# A nanobody against an Hpt domain from Shimia, one change at a time

The target is a histidine phosphotransfer (Hpt) domain protein from the bacterium Shimia. Domains of this family pass phosphoryl groups along bacterial signalling relays. The binder is a nanobody, a single antibody domain that usually meets its target through three variable loops, CDR1, CDR2 and CDR3, held up by a framework.

Target sequence: MTTHDFQSSLIALKRRFLAGLPERAAEIASLTGALSKSGPCPLQLRQLHLASHKLAGISATYGLAQLGEVARHTETCLEACLTQAPTDQYLRKVLQTADLLRQELNRVIYTDSFAQMP

Starting binder sequence: QVQLVESGGGLVQAGGSLRLSCAASGRTSILNVMGWFRQAPGKEREFVAAIILSTGTTYYADSVKGRFTISRDNAKNTVYLQMNSLKPEDTAVYYCAALRLTFNRSIGYGKDDYWGQGTQVTVSS

Modelled complex:
Amino acid sequence: MTTHDFQSSLIALKRRFLAGLPERAAEIASLTGALSKSGPCPLQLRQLHLASHKLAGISATYGLAQLGEVARHTETCLEACLTQAPTDQYLRKVLQTADLLRQELNRVIYTDSFAQMP
Amino acid sequence: QVQLVESGGGLVQAGGSLRLSCAASGRTSILNVMGWFRQAPGKEREFVAAIILSTGTTYYADSVKGRFTISRDNAKNTVYLQMNSLKPEDTAVYYCAALRLTFNRSIGYGKDDYWGQGTQVTVSS
């Protein structure tokens, strides 16, 4: 039994994380679209916060520092919005940062997928 | 339903320049990324450069940064690779490649790749 089995498990976990990113991007797009149309909804804001929190917490583990930083910034903006009465100004900031997070997710998704071409 | 055709390869002296073209035809509107790979004799195919078609964002392998530039012609579904300051180690067959990504909640994640036939680039010392 060697360290090879441990390294193979980490590679598999990273691949599973990367394979899930399109679903994460679709979830974020759906939440930001709903918030943009209907205004600040505490449930949708909490759902977006959870999605950002998970990305921020995991991305650095897999060497995706830029994704982690953008997710953390989005998380911070959501925390500010959730701890105060959500105004249109706070919501606009949240939607701005979430759009940057979507852009970074797409960059990671496309870069990884293109690099994996046979 | 997507065809990729490369052109522009050839023989060039070290320090010279070449410009590769990749014309995409067929259902090109479904493509998310286009780019270039290369394969030297006896080596694995390696990534060179890519452009994300929706945003124009470009990405390069470290070995070509600052020397190669990928670009696109919005009107013609054509992607270019401008190769400057060429070195003998850039000698390879260069392949145009394209990627379609789809996500459907019912079916899941779909990935389709498309490849050109390759064009030879030879850099002599």

Residue numbers simply count along each chain as shown, so the binder's do not follow an antibody numbering scheme.

The site to keep in mind lies mostly on target helices: Ala19, Pro22, Glu23 and Ala26 near the start of the chain, and Gln103, Arg107, Ile109, Tyr110, Thr111, Ser113 and Phe114 near its end. Met117 and Pro118, in a loop, complete it. Much of this surface is nonpolar, with two aromatic rings and a few polar or charged groups among them.

Every structure and every outcome here was computed by a model, and nothing was measured in the laboratory. The starting binder had no placement on the target that the model trusted. Each round made one change to the running best, the strongest design by prediction up to that point.

## Round 1: Asp113Ile

Binder residue Asp113 sits late in CDR3. This change replaced its short, negatively charged side chain with a nonpolar, branched one. For the Asp113Ile variant, the predicted strength of binding shrank, so Asp113 stayed in the running best.

Neither version was placed on the target with confidence. There were no reliable contacts to compare, and the cause of the drop remains open.

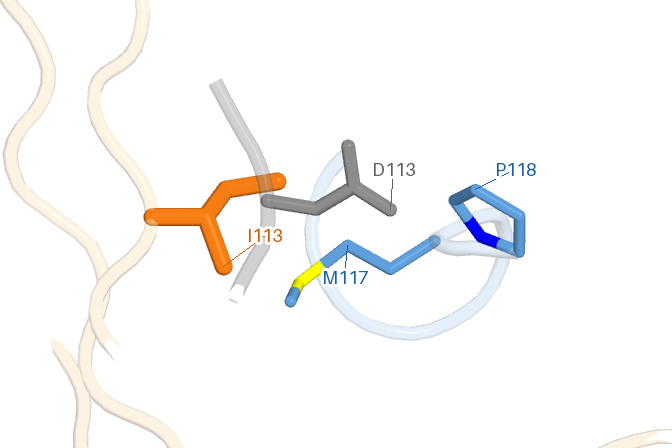
Asp113Ile in close-up, with the old side chain in gray, the new one in orange and target residues Met117 and Pro118 in blue. In every panel, a dashed line is a polar contact in that particular model; the description keeps to bonds found in a majority of the models.

## Round 2: Phe103His

Phe103 lies in the middle of the binder's CDR3. Histidine keeps a ring at this position, but a smaller and more polar one. All told, the Phe103His variant was predicted to bind the target more weakly than the running best, and Phe103 was kept.

Again the model trusted neither placement. Losing a greasy ring may have hurt, but no dependable contact was available to support that idea.

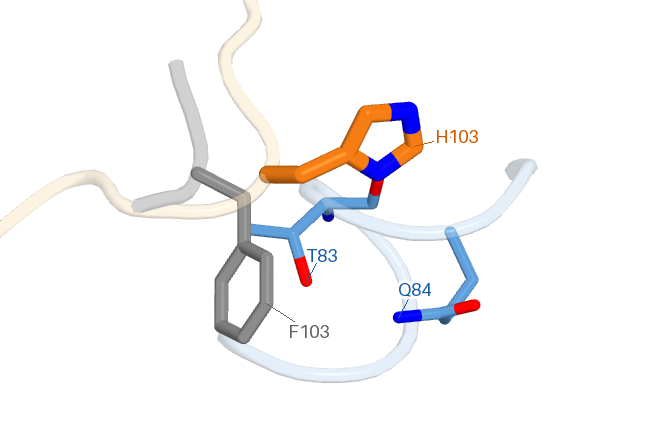
Phe103His in close-up, with the old binder laid onto the new pose and target residues Thr83 and Gln84 drawn.

## Round 3: Met34Leu

Met34 belongs to the binder's CDR1. The change to leucine swapped one nonpolar side chain for another of similar size, without the sulfur. The modelled grip of the Met34Leu variant on the target loosened, and Met34 remained.

With no confident placement before or after, the contacts could not explain why so mild a substitution was marked down.

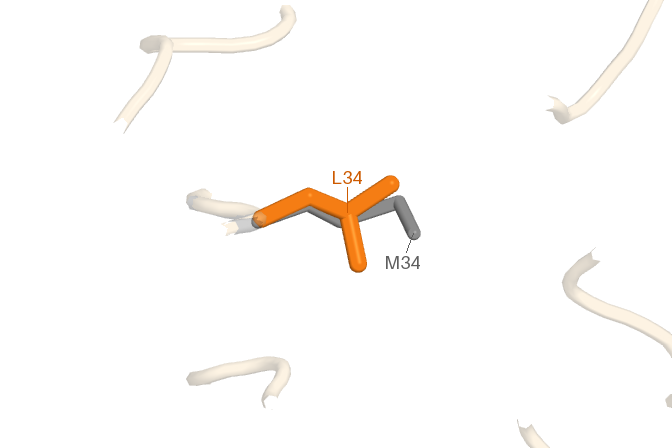
Met34Leu in close-up, with the old binder laid onto the new pose and no target residue close enough to be drawn.

## Round 4: Asp113Tyr

This round returned to position 113 in CDR3, exchanging aspartate for tyrosine, a large aromatic residue with a polar hydroxyl. With Asp113Tyr, the binder may well bind the target far more avidly, according to the prediction. The change was carried forward, and Tyr113 became part of the running best.

The model now placed residue 113 with confidence, where Tyr113 lay against the target's Met117 and Pro118. A broad aromatic side chain probably suits that nonpolar pair better than a small charged one. Removing the charge cannot be the whole story, because Asp113Ile removed it too and was predicted to be worse than the start.

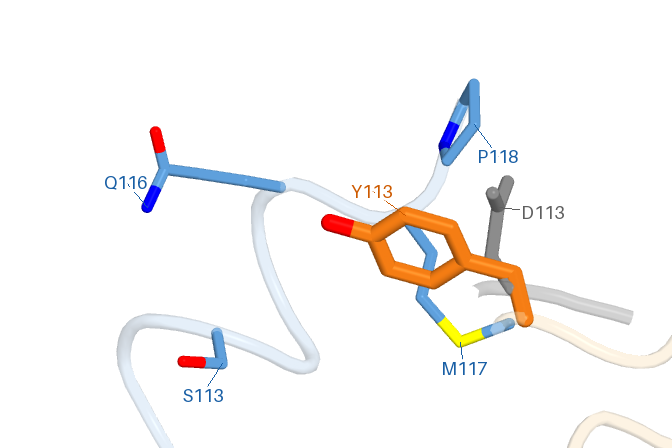
Asp113Tyr in close-up, with target residues Ser113, Gln116, Met117 and Pro118 drawn.

## Round 5: Val33Met

Val33 is a CDR1 residue of the binder. Methionine is also nonpolar, but longer and more flexible. Checked in silico, Val33Met looked like a binder downgrade, and the running best kept Val33.

Val33 had rested against the target's Tyr110 and Phe114. Met33 held both and added Thr111. Elsewhere, the binder's Lys111 came to lie against the target's Ser113, and the binder's Tyr113 formed a hydrogen bond to the backbone of that same serine. On contacts alone this looks like a gain, so they do not explain the poorer prediction. The lesson is that a longer contact list is not necessarily a better interface.

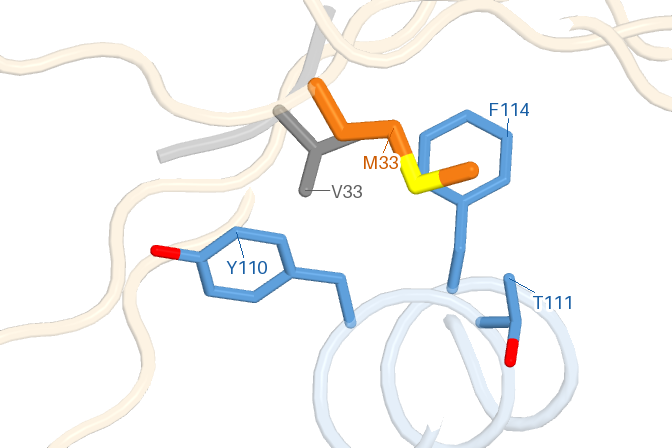
Val33Met in close-up, with target residues Tyr110, Thr111 and Phe114 drawn.

## Round 6: Ala50Tyr

Ala50 sits at the start of the binder's CDR2. Tyrosine put a large aromatic side chain where there had been a single methyl group. Put simply, Ala50Tyr was predicted to make this binder stick to the target less tightly, and Ala50 was retained.

Ala50 had touched only the target's Phe114. Tyr50 kept that contact, reached Tyr110 and Thr111 as well, and formed hydrogen bonds to Thr111 and to the backbone of Arg107. In exchange, the binder's Tyr59 lost its contact with Thr111. The larger side chain may have partly displaced a neighbor that was already doing useful work, though that one loss hardly accounts for the result.

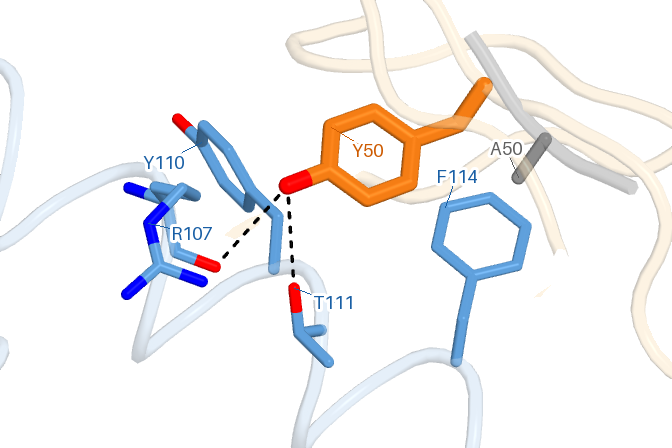
Ala50Tyr in close-up, with target residues Arg107, Tyr110, Thr111 and Phe114 drawn.

## Round 7: Ala98Tyr

Ala98 lies near the beginning of the binder's CDR3. Here too, tyrosine replaced a very small side chain with a large one. For the Ala98Tyr variant, the predicted strength of binding shrank greatly, and Ala98 stayed.

Ala98 had made only slight contact with the target's Phe114 and Met117. With Tyr98, the model no longer had a placement it trusted. The likeliest reading is that there was too little room for the added bulk.

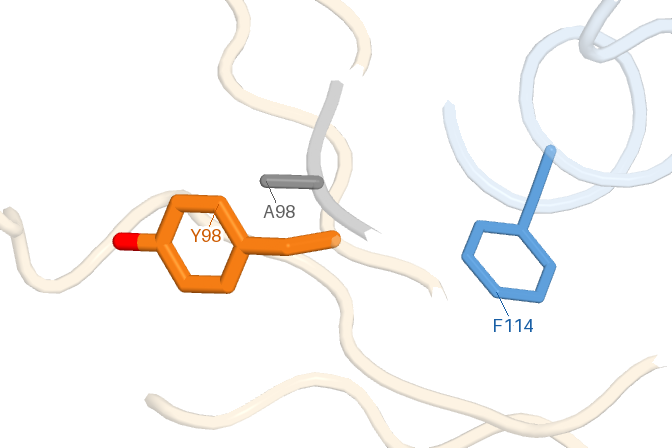
Ala98Tyr in close-up, with target residue Phe114 drawn.

## Round 8: Tyr109Phe

Tyr109 is in the later part of the binder's CDR3. Phenylalanine keeps the aromatic ring and drops the hydroxyl. All told, the Tyr109Phe variant was predicted to bind the target no differently from the running best, which therefore kept Tyr109.

Tyr109 had leaned on the target's Pro22. Phe109 did the same and also met Ile109. The binder's Lys111 gained contact with the target's Ser113, while the binder's Asn32 lost a hydrogen bond to Tyr110. These gains and losses may roughly have cancelled out.

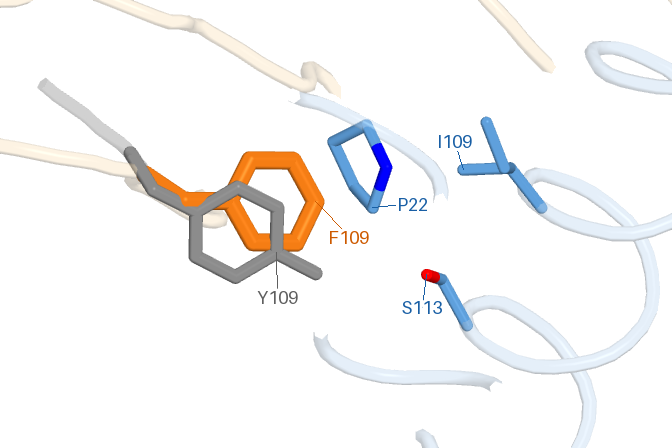
Tyr109Phe in close-up, with target residues Pro22, Ile109 and Ser113 drawn.

## Round 9: Leu99Ile

Leu99 sits in the first half of the binder's CDR3. Isoleucine has the same atoms arranged differently, with its branch closer to the backbone. The modelled grip of the Leu99Ile variant on the target loosened considerably, and Leu99 was kept.

Leu99 had lain against the target's Ser113 and Phe114, and the variant had no confident placement at all. Size and polarity barely differ between the two residues, so the shape of the side chain may matter here.

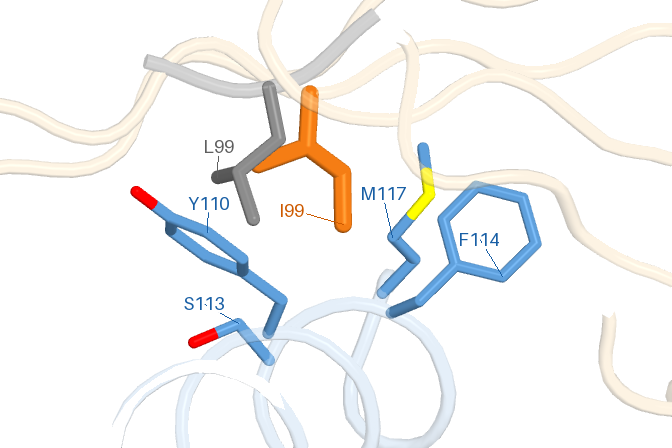
Leu99Ile in close-up, with target residues Tyr110, Ser113, Phe114 and Met117 drawn.

## Round 10: Tyr114Leu

Tyr114 stands at the very end of the binder's CDR3, next to the framework. Leucine removed both its aromatic ring and its hydroxyl. With Tyr114Leu, the binder may well bind the target far less avidly, by the model's estimate, so Tyr114 remained.

Tyr114 had only grazed the target's Met117, yet the variant lost its confident placement. So small a contact does not explain so large a drop. Tyr114 may instead help to support the loop from within the binder.

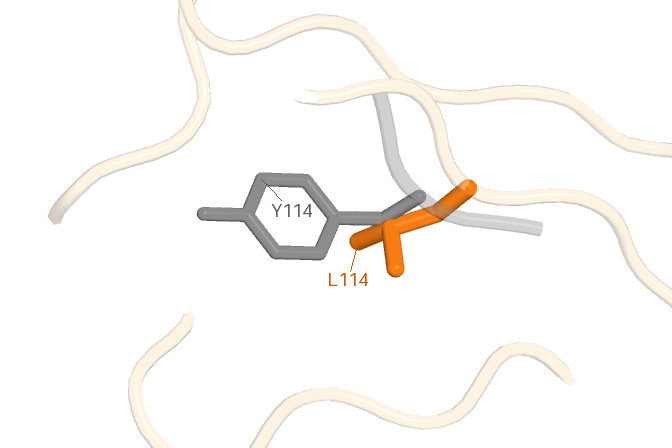
Tyr114Leu in close-up, with no target residue close enough to be drawn.

## Round 11: Ala97Phe

Ala97 opens the binder's CDR3. The change to phenylalanine replaced a methyl group with a full aromatic ring. Checked in silico, Ala97Phe looked like a severe binder downgrade, and the running best held on to Ala97.

Ala97 had sat directly against the target's Phe114 and Met117. Phe97 left the model without a trusted placement. A nonpolar ring should suit those neighbors chemically, so its size is the more probable problem.

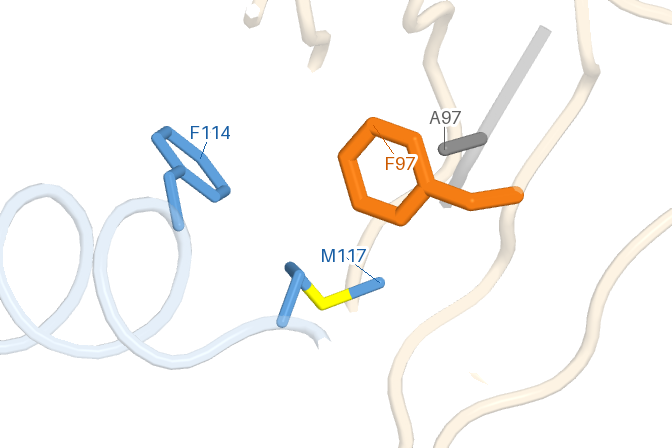
Ala97Phe in close-up, with target residues Phe114 and Met117 drawn.

## Round 12: Leu101Val

Leu101 is in the binder's CDR3, two positions after Leu99. Valine is nonpolar as well, but one carbon smaller. Put simply, Leu101Val was predicted to make this binder stick to the target more tightly. Val101 was carried forward, joining Tyr113 in the running best.

Leu101 had touched the target's Ile109 and Tyr110, whereas Val101 was seen against Tyr110 only. The improvement came with one contact fewer, so the contacts do not explain it.

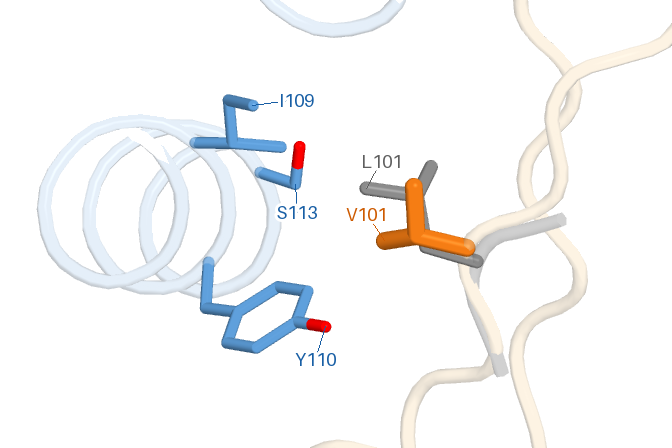
Leu101Val in close-up, with target residues Ile109, Tyr110 and Ser113 drawn.

## Round 13: Val101Ile

The same CDR3 position was changed again, this time from valine to isoleucine, which adds one carbon. For the Val101Ile variant, the predicted strength of binding persisted, neither clearly up nor down. Val101 stayed in place.

Both side chains rested against the target's Tyr110. Isoleucine is as large as the original leucine, so smaller size alone probably does not account for the gain seen with Leu101Val.

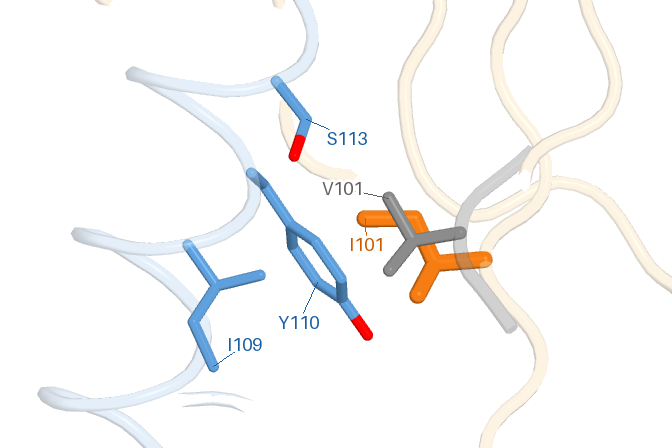
Val101Ile in close-up, with target residues Ile109, Tyr110 and Ser113 drawn.

## Round 14: Ala98Val

Position 98, near the start of CDR3, now received valine, a much smaller step up from alanine than tyrosine. All told, the Ala98Val variant was predicted to bind the target far more weakly, and Ala98 was kept.

This time the placement survived. Val98 made the same slight contact with the target's Phe114 and Met117 as Ala98 had, but the binder's Phe103 lost its hold on Pro22. Even modest extra bulk at position 98 may disturb the rest of the loop.

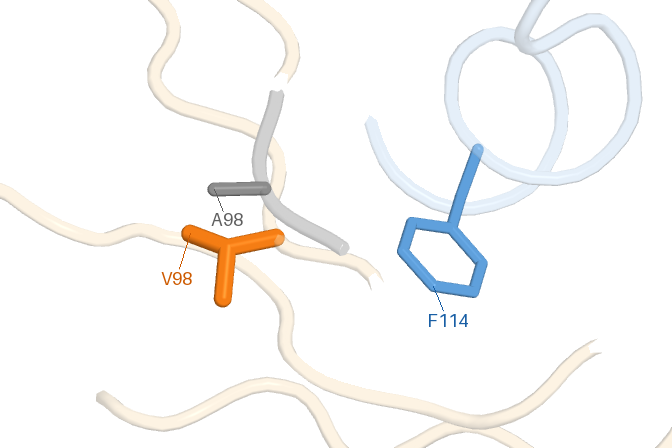
Ala98Val in close-up, with target residue Phe114 drawn.

## Round 15: Gly35Trp

Gly35 is at the end of the binder's CDR1 and has no side chain beyond a hydrogen. Tryptophan is the largest of the standard residues. The modelled grip of the Gly35Trp variant on the target loosened dramatically, and Gly35 remained.

Gly35 had just brushed the target's Phe114. With Trp35, no confident placement was left, which suggests that the position cannot hold such a large group.

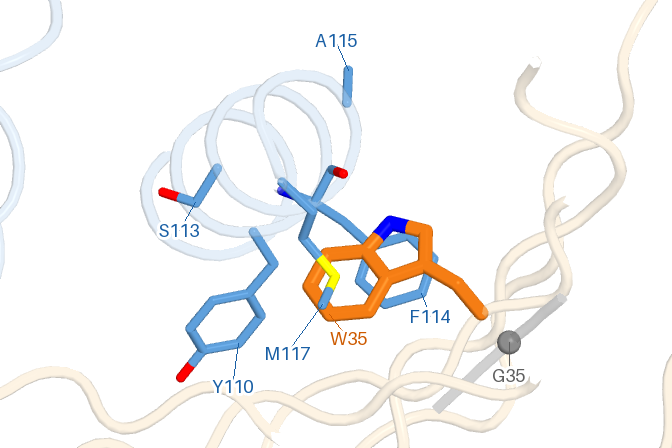
Gly35Trp in close-up, with the variant laid onto the earlier design's pose and target residues Tyr110, Ser113, Phe114, Ala115 and Met117 drawn.

## Round 16: Gly35Lys

The same CDR1 glycine was then changed to lysine, which is long, flexible and positively charged. With Gly35Lys, the binder may well bind the target far less avidly, the model predicted, so Gly35 was kept once more.

The slight contact with the target's Phe114 disappeared along with the trusted placement. Lysine and tryptophan differ in charge and aromaticity but share bulk, which makes bulk the simplest common explanation.

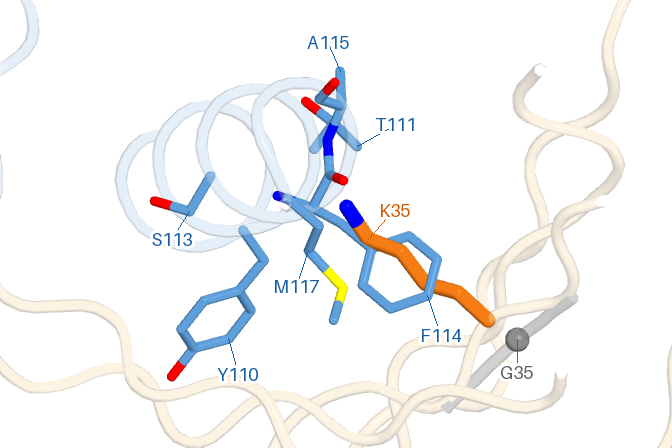
Gly35Lys in close-up, with the variant laid onto the earlier design's pose and target residues Tyr110, Thr111, Ser113, Phe114, Ala115 and Met117 drawn.

## Round 17: Tyr113Trp

Position 113, late in CDR3, was changed from tyrosine to tryptophan, trading one aromatic side chain for a bulkier one. Checked in silico, Tyr113Trp looked like a binder downgrade, and Tyr113 stayed in the running best.

Trp113 kept the target's Met117 and Pro118 and added Phe114. The binder's Arg45 also reached Met117, and its Phe103 reached Ala25, while its Ala97 lost Met117. Overall, contacts were gained, so they do not account for the decline. The larger ring may have shifted its surroundings unfavorably.

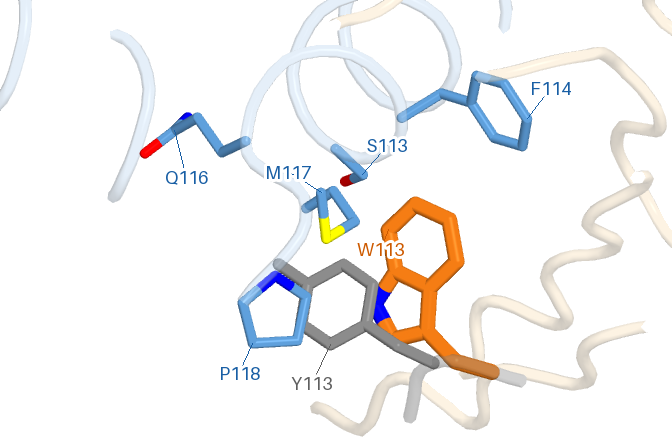
Tyr113Trp in close-up, with target residues Ser113, Phe114, Gln116, Met117 and Pro118 drawn.

## Round 18: Tyr109Thr

Position 109 in CDR3 was changed from tyrosine to threonine, which is much smaller but still carries a hydroxyl. Put simply, Tyr109Thr was predicted to make this binder stick to the target more tightly. Thr109 was carried forward with Tyr113 and Val101.

Tyr109 had rested on the target's Pro22 and formed a hydrogen bond to Ser113. Thr109 kept the first contact and lost the second, but the binder's Lys111 now formed a hydrogen bond to Ser113. The binder's Arg45 also gained one to the backbone of Pro118. The smaller side chain may have left room for these polar contacts.

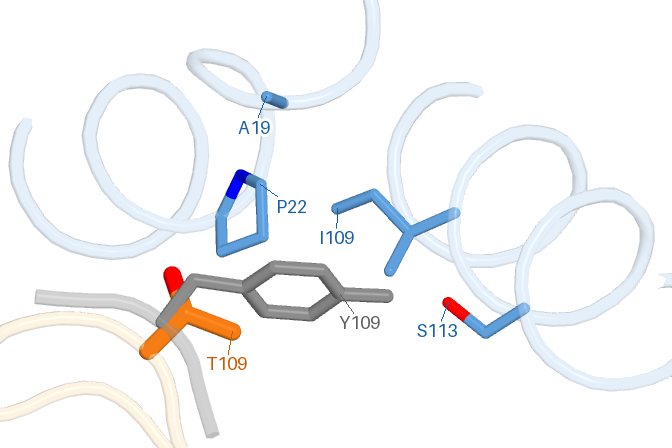
Tyr109Thr in close-up, with target residues Ala19, Pro22, Ile109 and Ser113 drawn.

## The best design

The overall best by prediction was the last running best, which combines Asp113Tyr, Leu101Val and Tyr109Thr. It was predicted to bind far better than the start, in a placement the model trusted.

Final binder sequence: QVQLVESGGGLVQAGGSLRLSCAASGRTSILNVMGWFRQAPGKEREFVAAIILSTGTTYYADSVKGRFTISRDNAKNTVYLQMNSLKPEDTAVYYCAALRVTFNRSIGTGKDYYWGQGTQVTVSS

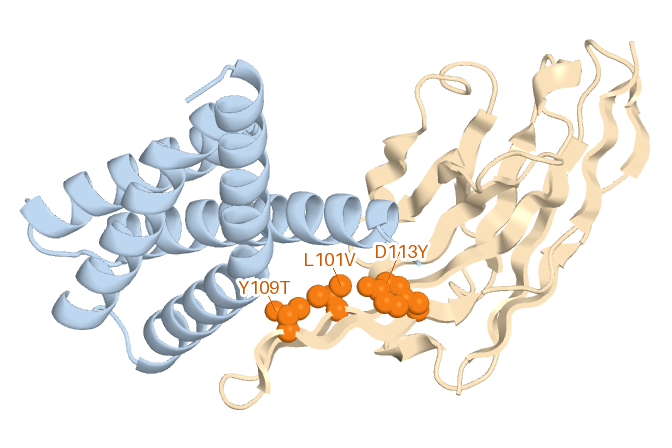
The whole final complex, with the target in pale blue, the binder in pale orange and the side chains that differ from the start shown as orange spheres.

## What this target wants from a binder

The predictions favor a largely nonpolar surface built around the target's Phe114, Tyr110 and Met117. In the final model, the binder's Val33, Phe37, Phe47, Ala50, Ala97 and Leu99 all lie against Phe114. Asn32, Val33, Ile52 and Val101 meet Tyr110, and Phe103 covers Pro22, Glu23 and Ala26.

At position 113, the predictions favor tyrosine, which meets Met117 and Pro118. Tryptophan was predicted to be worse than tyrosine, and isoleucine worse than the original aspartate. At position 101, valine and isoleucine were predicted to do about equally well, and valine better than leucine, for reasons the contacts leave unclear. At position 109, a small polar threonine was favored over tyrosine, while phenylalanine had matched tyrosine in an earlier background.

Small residues are favored where the binder comes close to the target: Gly35, Ala97 and Ala98 were each predicted to suffer badly from anything larger that was tried, and Ala50 suffered from tyrosine. Leu99 and Tyr114 also appear best left alone, as does Val33. The evidence for keeping Met34 and Phe103 is weaker, since both were tested before the model had a placement it trusted.

A few polar contacts complete the picture: Asn32 with Tyr110, Lys111 with Ser113, and Arg45 and Trp115 with the backbone of Pro118. None of these four binder residues was varied, so their individual worth is unknown.

The broadest caution concerns filling space for its own sake. Val33Met, Ala50Tyr and Tyr113Trp all added contacts and were all predicted to bind less well. Against this site, the predictions favor a close fit over a longer list of contacts.